Designing a minibinder against the ICEBs1 excisionase

A tyrosine on one of the target's helices sits in the middle of this binding site, with lysines, an arginine and serines around it and a glutamate on a nearby loop. The target is the ICEBs1 excisionase from Bacillota, and the binder is a helical protein of 87 residues. All structures and effects described here come from computed models assessed at the interface, and none is measured.

Target sequence: MVSTELFIKAAEIAKVMGKSKSYGYKIVRELNKELAQKGYMIVEGQTNRQYFYERFYGLIPAKGDD

Starting binder: NLVELLEDIIEEFEELKKKYDKELIEEVIEIVTEFAEAVKEGELDKEDFKLYIKRLKELLKELKKKGASSDVIHLVEYVLDIIERMA

Modelled complex:
């Protein structure tokens, strides 16, 4: 199944990373701080799905792709 | 939905309580539950939120002093950020 959801919740982050749910909340907190500093709106408890995968796998900031 | 998020966080504290320092975590749960109920009812009294923040910061300091798990620390820190944005 391919997810089309714009956001990813802390619980899914924890599952993807093989970490505790509390760790997932930590990641949400950190990524949402970065997004808010860039002027994006954030939603508590979840973060941008694309940003999470790019940031976590070492692709963010994508170096000069734009 | 903030209420649903806070209820999920409370459940995670309940799970952490089974593994770690039960008494301090129970105090955290009490405060977060009171905050969640206030949010649910639309009772956004900033003086109450300042008190919740003060009490949680004291508990966070005690948890760190006792060497509490990073799971507990991270979750308390996130709740503090949520309340501070509303105070």
């Amino acid at each position: 199944m391919v997810s089309t959801e714009l956001f990813i919740k802390a619980a899914e982050i924890a599952k993807v990373m093989g970490k505790s749910k509390s760790y997932g909340y930590k990641i949400v907190r950190e990524l949402n701080k970065e997004l808010a500093q860039k002027g994006y709106m954030i939603v508590e408890g979840q973060t941008n799905r694309q940003y999470f995968y790019e940031r976590f796998y070492g692709l963010i900031p994508a170096k000069g792709d734009d | 939905n903030l209420v649903e998020l806070l209820e999920d966080i409370i459940e995670e504290f309940e799970e952490l309580k089974k593994k770690y320092d039960k008494e301090l975590i129970e105090e955290v749960i009490e405060i977060v539950t009171e905050f969640a109920e206030a949010v649910k009812e639309g009772e956004l009294d900033k003086e109450d939120f300042k008190l919740y923040i003060k009490r949680l910061k004291e508990l966070l300091k005690e948890l760190k002093k006792k060497g509490a798990s990073s799971d507990v620390i991270h979750l308390v820190e996130y709740v503090l950020d949520i309340i501070e944005r509303m105070a």

The binder meets the target with its first and fourth helices. From helix 1, Leu5 and Ile9 rest on that central tyrosine, the target's Tyr25, as do Leu75 and Tyr78 from helix 4. Around them, the binder's Glu12 lies against target Lys21, Asp71 meets Ser20 and Ser22, His74 touches Lys26, Glu77 and Asp81 pair with Arg29, and Arg85 pairs with Glu44. Every substitution below is in the binder, and each mutant is compared with the parent, meaning the best design up to that point.

Mutant 1. Glu12→Lys + Asp71→Phe gives much lower predicted affinity, and the model cannot place the binder with confidence. In the parent, Glu12 lies against the target's Lys21, so a lysine here would bring like charges together. Asp71, on helix 4, hydrogen-bonds to the target's Ser20 and makes a backbone hydrogen bond with Ser22. Phenylalanine is bulkier and has no polar side-chain atoms to offer a serine. Either substitution could be responsible, and the parent stays.

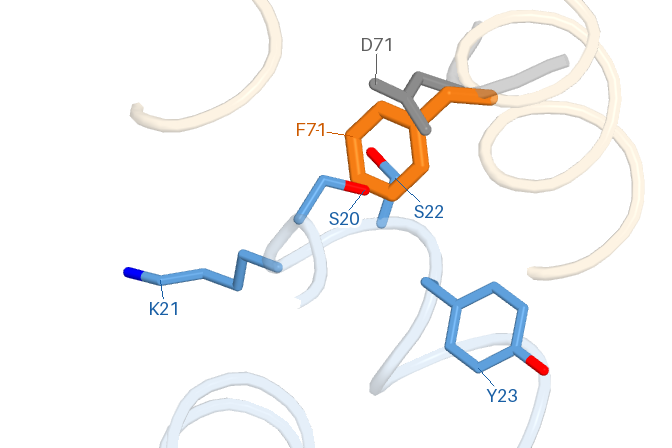
Asp71→Phe overlaid on the parent's pose near target Ser20, Lys21, Ser22 and Tyr23, with the old side chain in gray, the new one in orange and target residues in blue. Here and below, any dashes link polar atoms that lie close in one sampled model; some don't hold up in repeat predictions, and the text doesn't count them.

Mutant 2. Glu77→Arg is expected to hurt badly, and no reliable bound structure emerges. The parent's glutamate reaches from helix 4 to form a salt bridge with the target's Arg29. Reversing its charge probably turns that attraction into repulsion, on a face of the target that is already rich in positive side chains. Glu77 is kept.

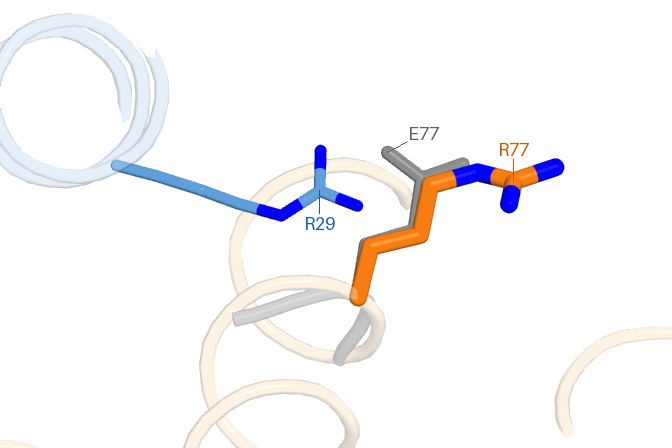
Glu77→Arg overlaid on the parent's pose beside target Arg29.

Mutant 3. With His74→Gln + Arg85→Gln, predicted affinity is lower. Gln74 still rests on the target's Lys26, as the histidine does. The clearer change is near the end of helix 4, where Arg85 forms a salt bridge with the target's Glu44 and the shorter, neutral glutamine only grazes it. Losing the charge pair is a plausible cause, although the two substitutions are not tested apart. Neither is carried forward.

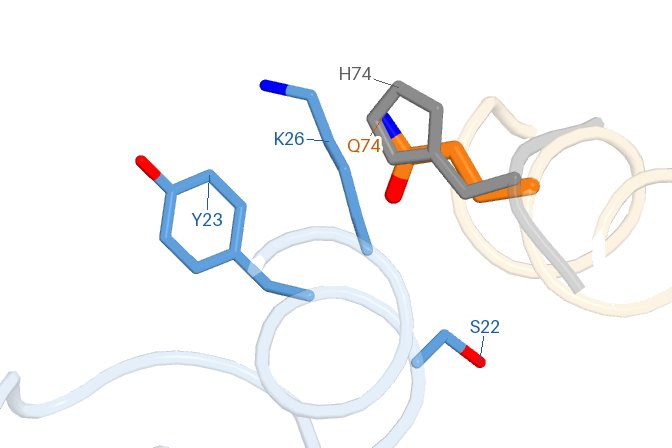
His74→Gln with target Ser22, Tyr23 and Lys26.

Mutant 4. Val32→Thr + His74→Asp leaves predicted affinity about the same. Position 32, in helix 2, makes no lasting contact with the target as either residue. Asp74 takes over the histidine's contact with target Lys26. An acid beside a lysine might look like an easy gain, but the model shows no salt bridge between them. The parent is retained.

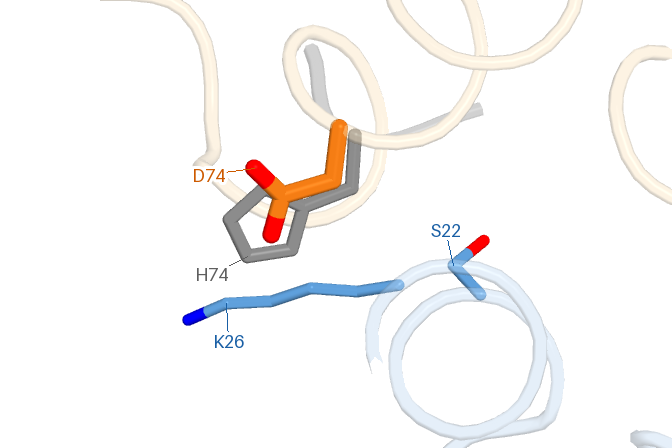
His74→Asp with target Ser22 and Lys26.

Mutant 5. Glu26→Asp + Asp81→Ser is expected to help, and this mutant becomes the parent. The binder's position 26 is in helix 2, with no steady target contact before or after. On helix 4, Asp81 has salt bridges to the target's Arg29 and Lys33, and serine gives these up while still touching Arg29. Elsewhere, binder His74 gains contact with target Ser22, and Tyr78 with target Val28. Perhaps the smaller, neutral residue lets helix 4 settle more snugly, but neither substitution can be credited alone. Exposed salt bridges can be worth less than they look, because charged groups must shed water to pair.

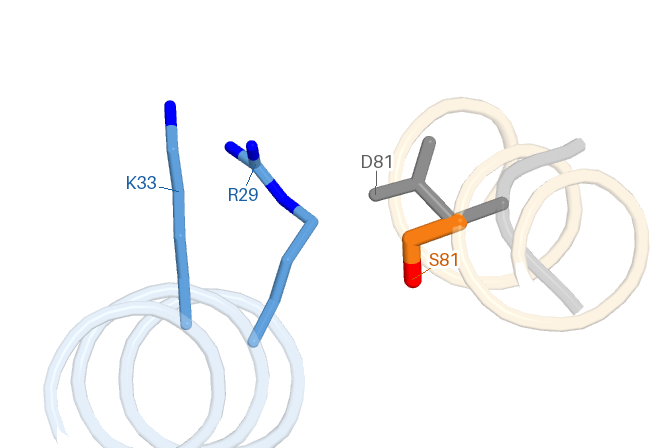
Asp81→Ser with target Arg29 and Lys33.

Mutant 6. Predicted affinity is far lower for His74→Phe, whose placement on the target is uncertain. In the current parent, the histidine nestles among the target's Ser22, Tyr23 and Lys26. Phenylalanine is also a flat ring, but it is larger and cannot form ordinary hydrogen bonds. Since aspartate appears tolerated here, the likely reading is that this spot suits a polar side chain of modest size. His74 stays.

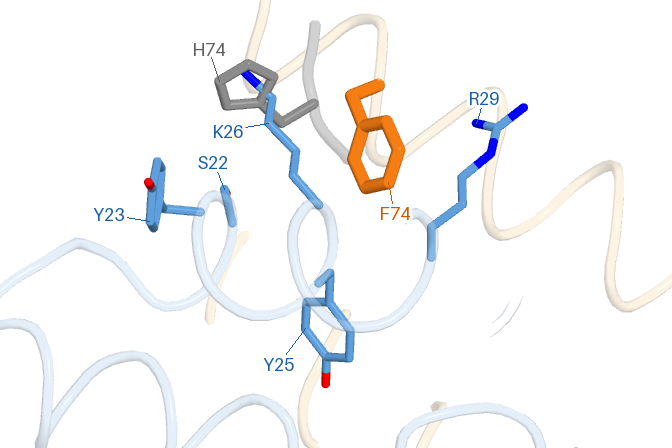
His74→Phe with target Ser22, Tyr23, Tyr25, Lys26 and Arg29.

Mutant 7. Ile9→Phe + Arg85→Trp is expected to hurt severely, leaving no dependable model of the complex. Ile9, on helix 1, sits against the target's Tyr25, where a rigid ring may not fit. Arg85 now lies along the target's Ile42 as well as pairing with Glu44. Tryptophan could in principle cover an isoleucine, but it cannot replace the charge. The damage may come from either site, and both substitutions are dropped.

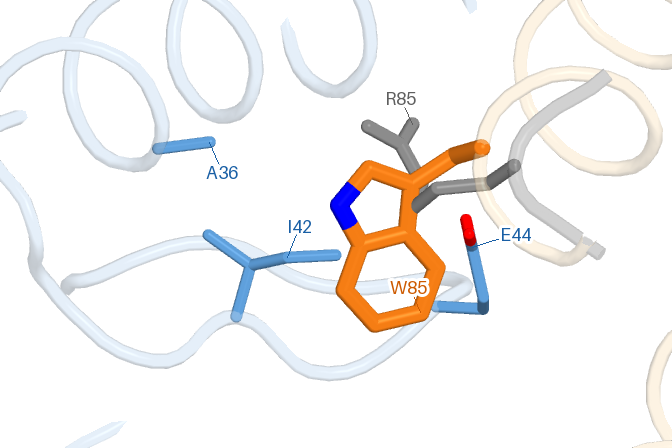
Arg85→Trp overlaid on the parent's pose near target Ala36, Ile42 and Glu44.

Mutant 8. Glu12→Val makes predicted affinity much lower, with no trustworthy pose. The long, acidic glutamate lies against the target's Lys21, whereas valine is short, uncharged and less comfortable in a helix. Lost reach, lost charge complementarity or both could explain the result. The parent is unchanged.

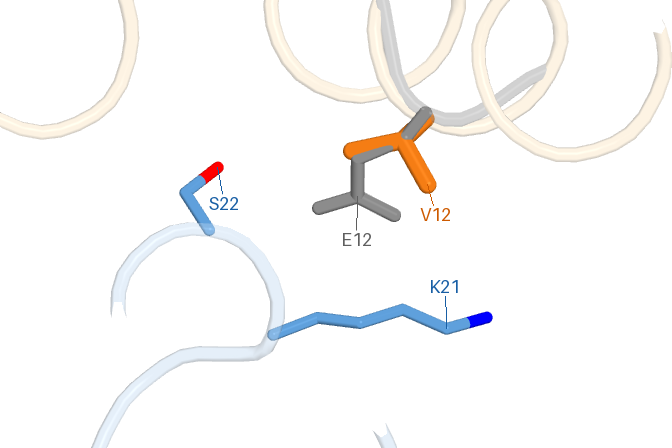
Glu12→Val overlaid on the parent's pose near target Lys21 and Ser22.

Mutant 9. For Leu5→Phe + Arg85→Lys, predicted affinity is again far lower and the binding arrangement is unresolved. Leu5, near the start of helix 1, fits against the target's Tyr25, Glu44 and Gly45, and phenylalanine may crowd that junction of helix and loop. Lysine preserves the charge of Arg85, though with less reach and fewer ways to hydrogen-bond to target Glu44. Crowding is a reasonable suspect, but the lysine cannot be cleared. Neither is kept.

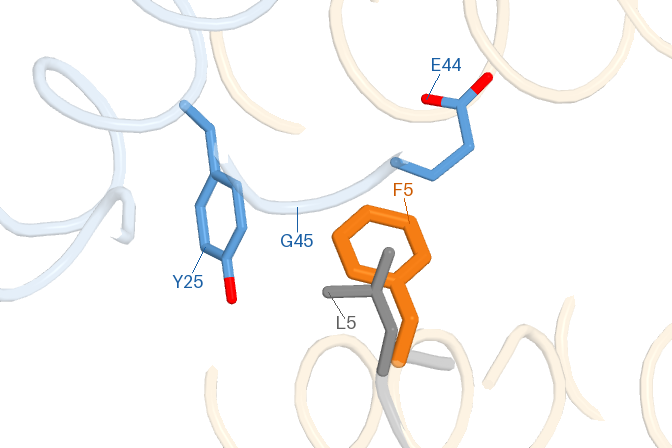
Leu5→Phe overlaid on the parent's pose near target Tyr25, Glu44 and Gly45.

Mutant 10. Leu5→Val gives higher predicted affinity and is carried forward. Valine itself touches less of the target, keeping Gly45 while losing the leucine's contacts with Tyr25 and Glu44. Its neighbors on helix 1 gain, however: Leu2 now rests on target Glu44, and Asp8 lies against target Lys21 and forms a salt bridge with it. The shorter side chain seems to let the helix seat differently. A substitution has to be judged across the whole interface, since its benefit may appear at other residues.

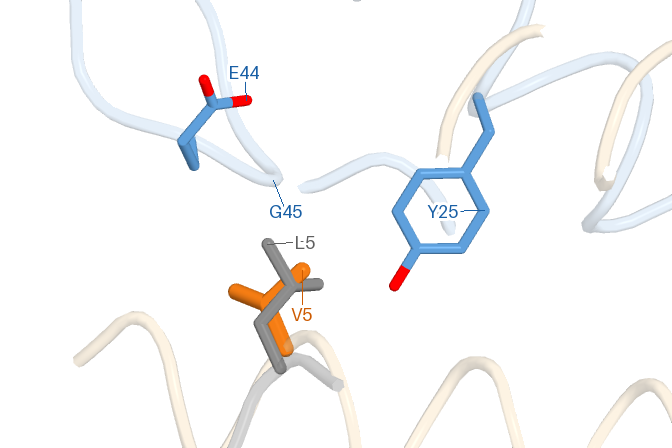
Leu5→Val with target Tyr25, Glu44 and Gly45.

Mutant 11. Ala38→Ser + His74→Asp is expected to make little difference. Position 38, in helix 2, has no regular contact with the target in either form. Asp74 keeps the contact with target Lys26 but loses those the histidine makes with Ser22 and Tyr23. Those contacts may be worth little, or the negative charge may offset their loss. The parent stands.

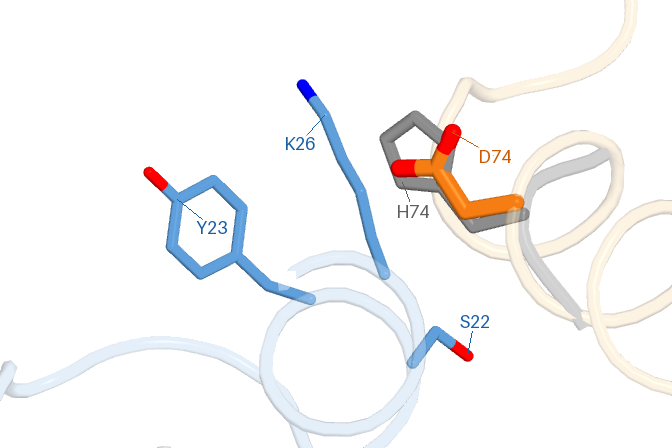
His74→Asp with target Ser22, Tyr23 and Lys26.

Mutant 12. Asp71→Gly is expected to hurt greatly, and the binder no longer docks convincingly. Glycine has no side chain to hydrogen-bond with the target's Ser20 or rest against Ser22. Its flexibility may also loosen this part of helix 4 and disturb the backbone hydrogen bond to Ser22. Unlike the first mutant, this one isolates position 71 and points to the aspartate as an anchor. Asp71 is retained.

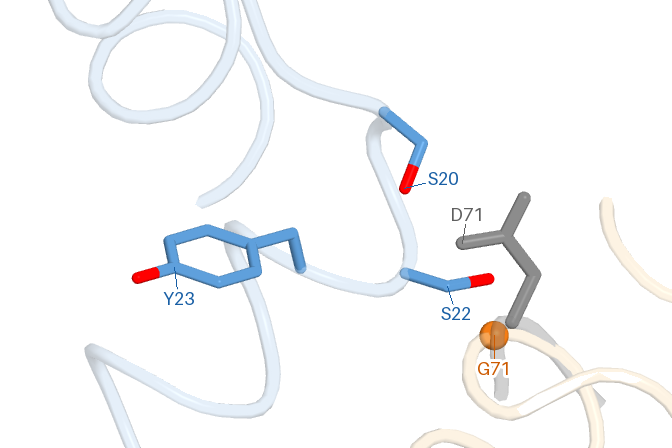
Asp71→Gly overlaid on the parent's pose near target Ser20, Ser22 and Tyr23.

Mutant 13. With Ala38→Ser + His74→Phe, predicted affinity is much lower. Ser38 again has no steady target contact. Phe74 keeps target Lys26 but trades Ser22 and Tyr23 for Tyr25 and Arg29. The binder's Glu4 gains a salt bridge to target Lys9, and Val5 reaches target Tyr25. Against that, Glu77 loses its salt bridge to target Arg29, Tyr78 leaves Val28, and Leu2 leaves Glu44. Phenylalanine is the likely cause, since it is also expected to hurt alone and Ser38 appears harmless in mutant 11. The ring seems to find new contacts at its neighbors' expense, and the mutant is set aside.

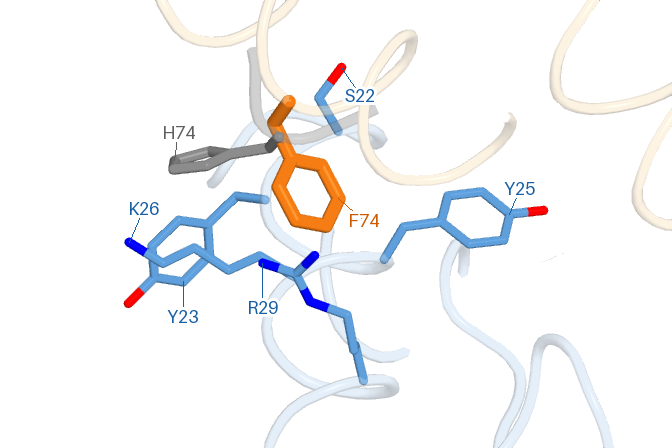
His74→Phe with target Ser22, Tyr23, Tyr25, Lys26 and Arg29.

Mutant 14. Tyr78→Gln sends predicted affinity sharply lower, and the model settles on no firm pose. This helix 4 tyrosine lies against the target's Tyr25, Val28 and Arg29, and hydrogen-bonds to Glu44 and the backbone of Gly45. It thus links the target's helix and loop. Glutamine can hydrogen-bond too, but it lacks the broad ring and probably cannot span the same distance. Tyr78 stays.

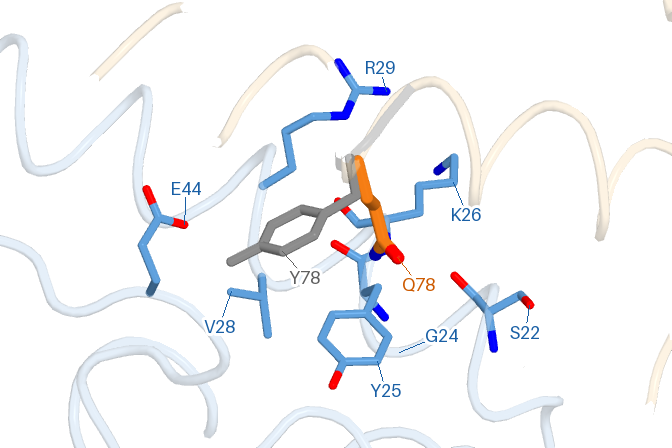
Tyr78→Gln overlaid on the parent's pose near target Ser22, Gly24, Tyr25, Lys26, Val28, Arg29 and Glu44.

Mutant 15. Glu12→Gln is expected to hurt heavily, again without a credible bound structure. Glutamine has almost the size and shape of the glutamate that lies against target Lys21, so this is a fairly clean test of charge. Lysine, valine and glutamine all remove the negative charge at position 12, which suggests that charge is what matters there. The glutamate is kept.

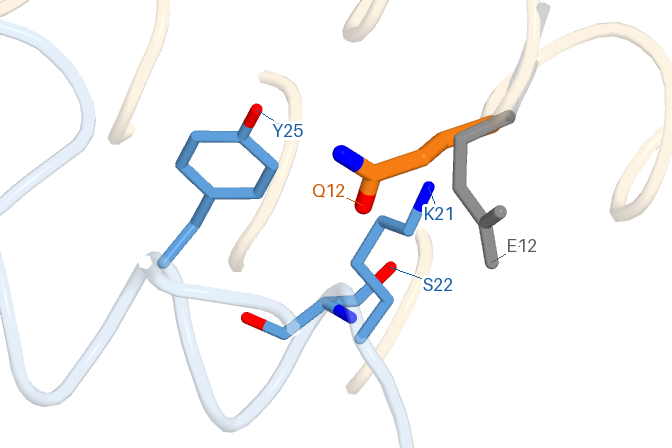
Glu12→Gln overlaid on the parent's pose near target Lys21, Ser22 and Tyr25.

Mutant 16. Predicted affinity is higher with Lys18→Pro + Ile82→Ala, and both are kept. Position 18, in helix 1, has no steady contact with the target, though proline could alter the local shape of the helix. On helix 4, Ile82 presses against target Glu44, which alanine hardly reaches. Meanwhile the binder's Val5 gains contact with target Tyr25. Less hydrophobic bulk beside the glutamate may ease the fit, but the contacts do not fully explain the gain or say which substitution provides it.

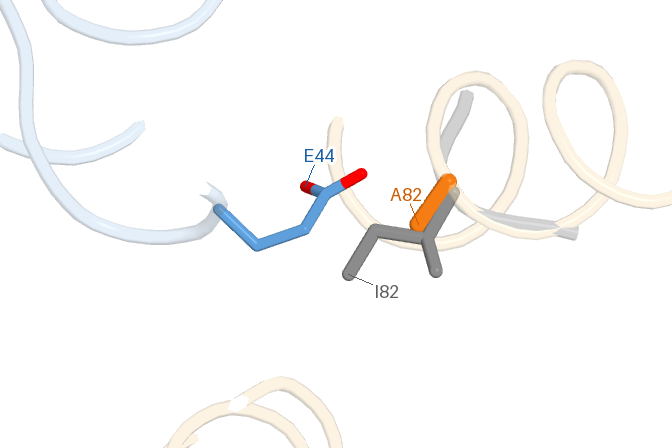
Ile82→Ala beside target Glu44.

This last mutant is the best design overall, with a confidently modelled interface and much higher predicted affinity than the start. It carries Leu5→Val + Lys18→Pro + Glu26→Asp + Asp81→Ser + Ile82→Ala.

Final binder: NLVEVLEDIIEEFEELKPKYDKELIDEVIEIVTEFAEAVKEGELDKEDFKLYIKRLKELLKELKKKGASSDVIHLVEYVLSAIERMA

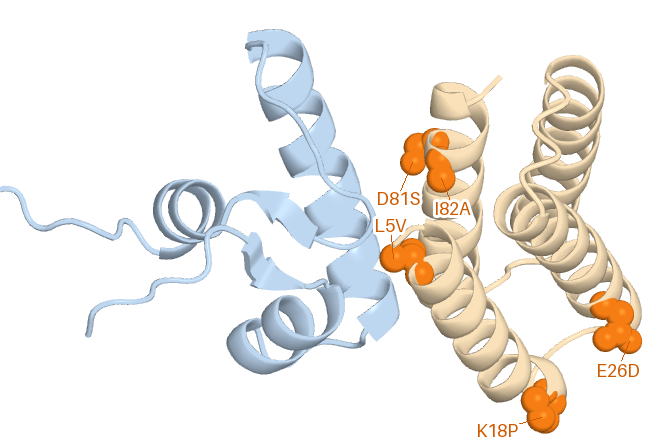
The whole final complex, with the target in pale blue, the binder in pale orange and the side chains that differ from the start as orange spheres.

For this target, the predictions favor a compact hydrophobic patch over its Tyr25, formed by the binder's Val5, Ile9, Leu75 and Tyr78. Position 78 is best served by a tyrosine, whose ring covers the target's helix while its hydroxyl can reach the Glu44–Gly45 loop. Around that patch, they favor acids: Glu12 and Asp8, both salt-bridged to target Lys21 in the final model, Asp71 at target Ser20 and Ser22, and Glu77 at target Arg29. Arg85 opposite target Glu44 looks worth keeping, though it is never changed alone. Position 74 accepts histidine or aspartate.

The predictions also favor smaller side chains at positions 5, 81 and 82, with direct evidence only for position 5. They argue against removing or reversing the acids at 12, 71 and 77, replacing the ring at 78 with glutamine, or putting phenylalanine at 74. New aromatic bulk at 5, 9, 71 or 85 also looks risky, although each of those substitutions comes paired with another.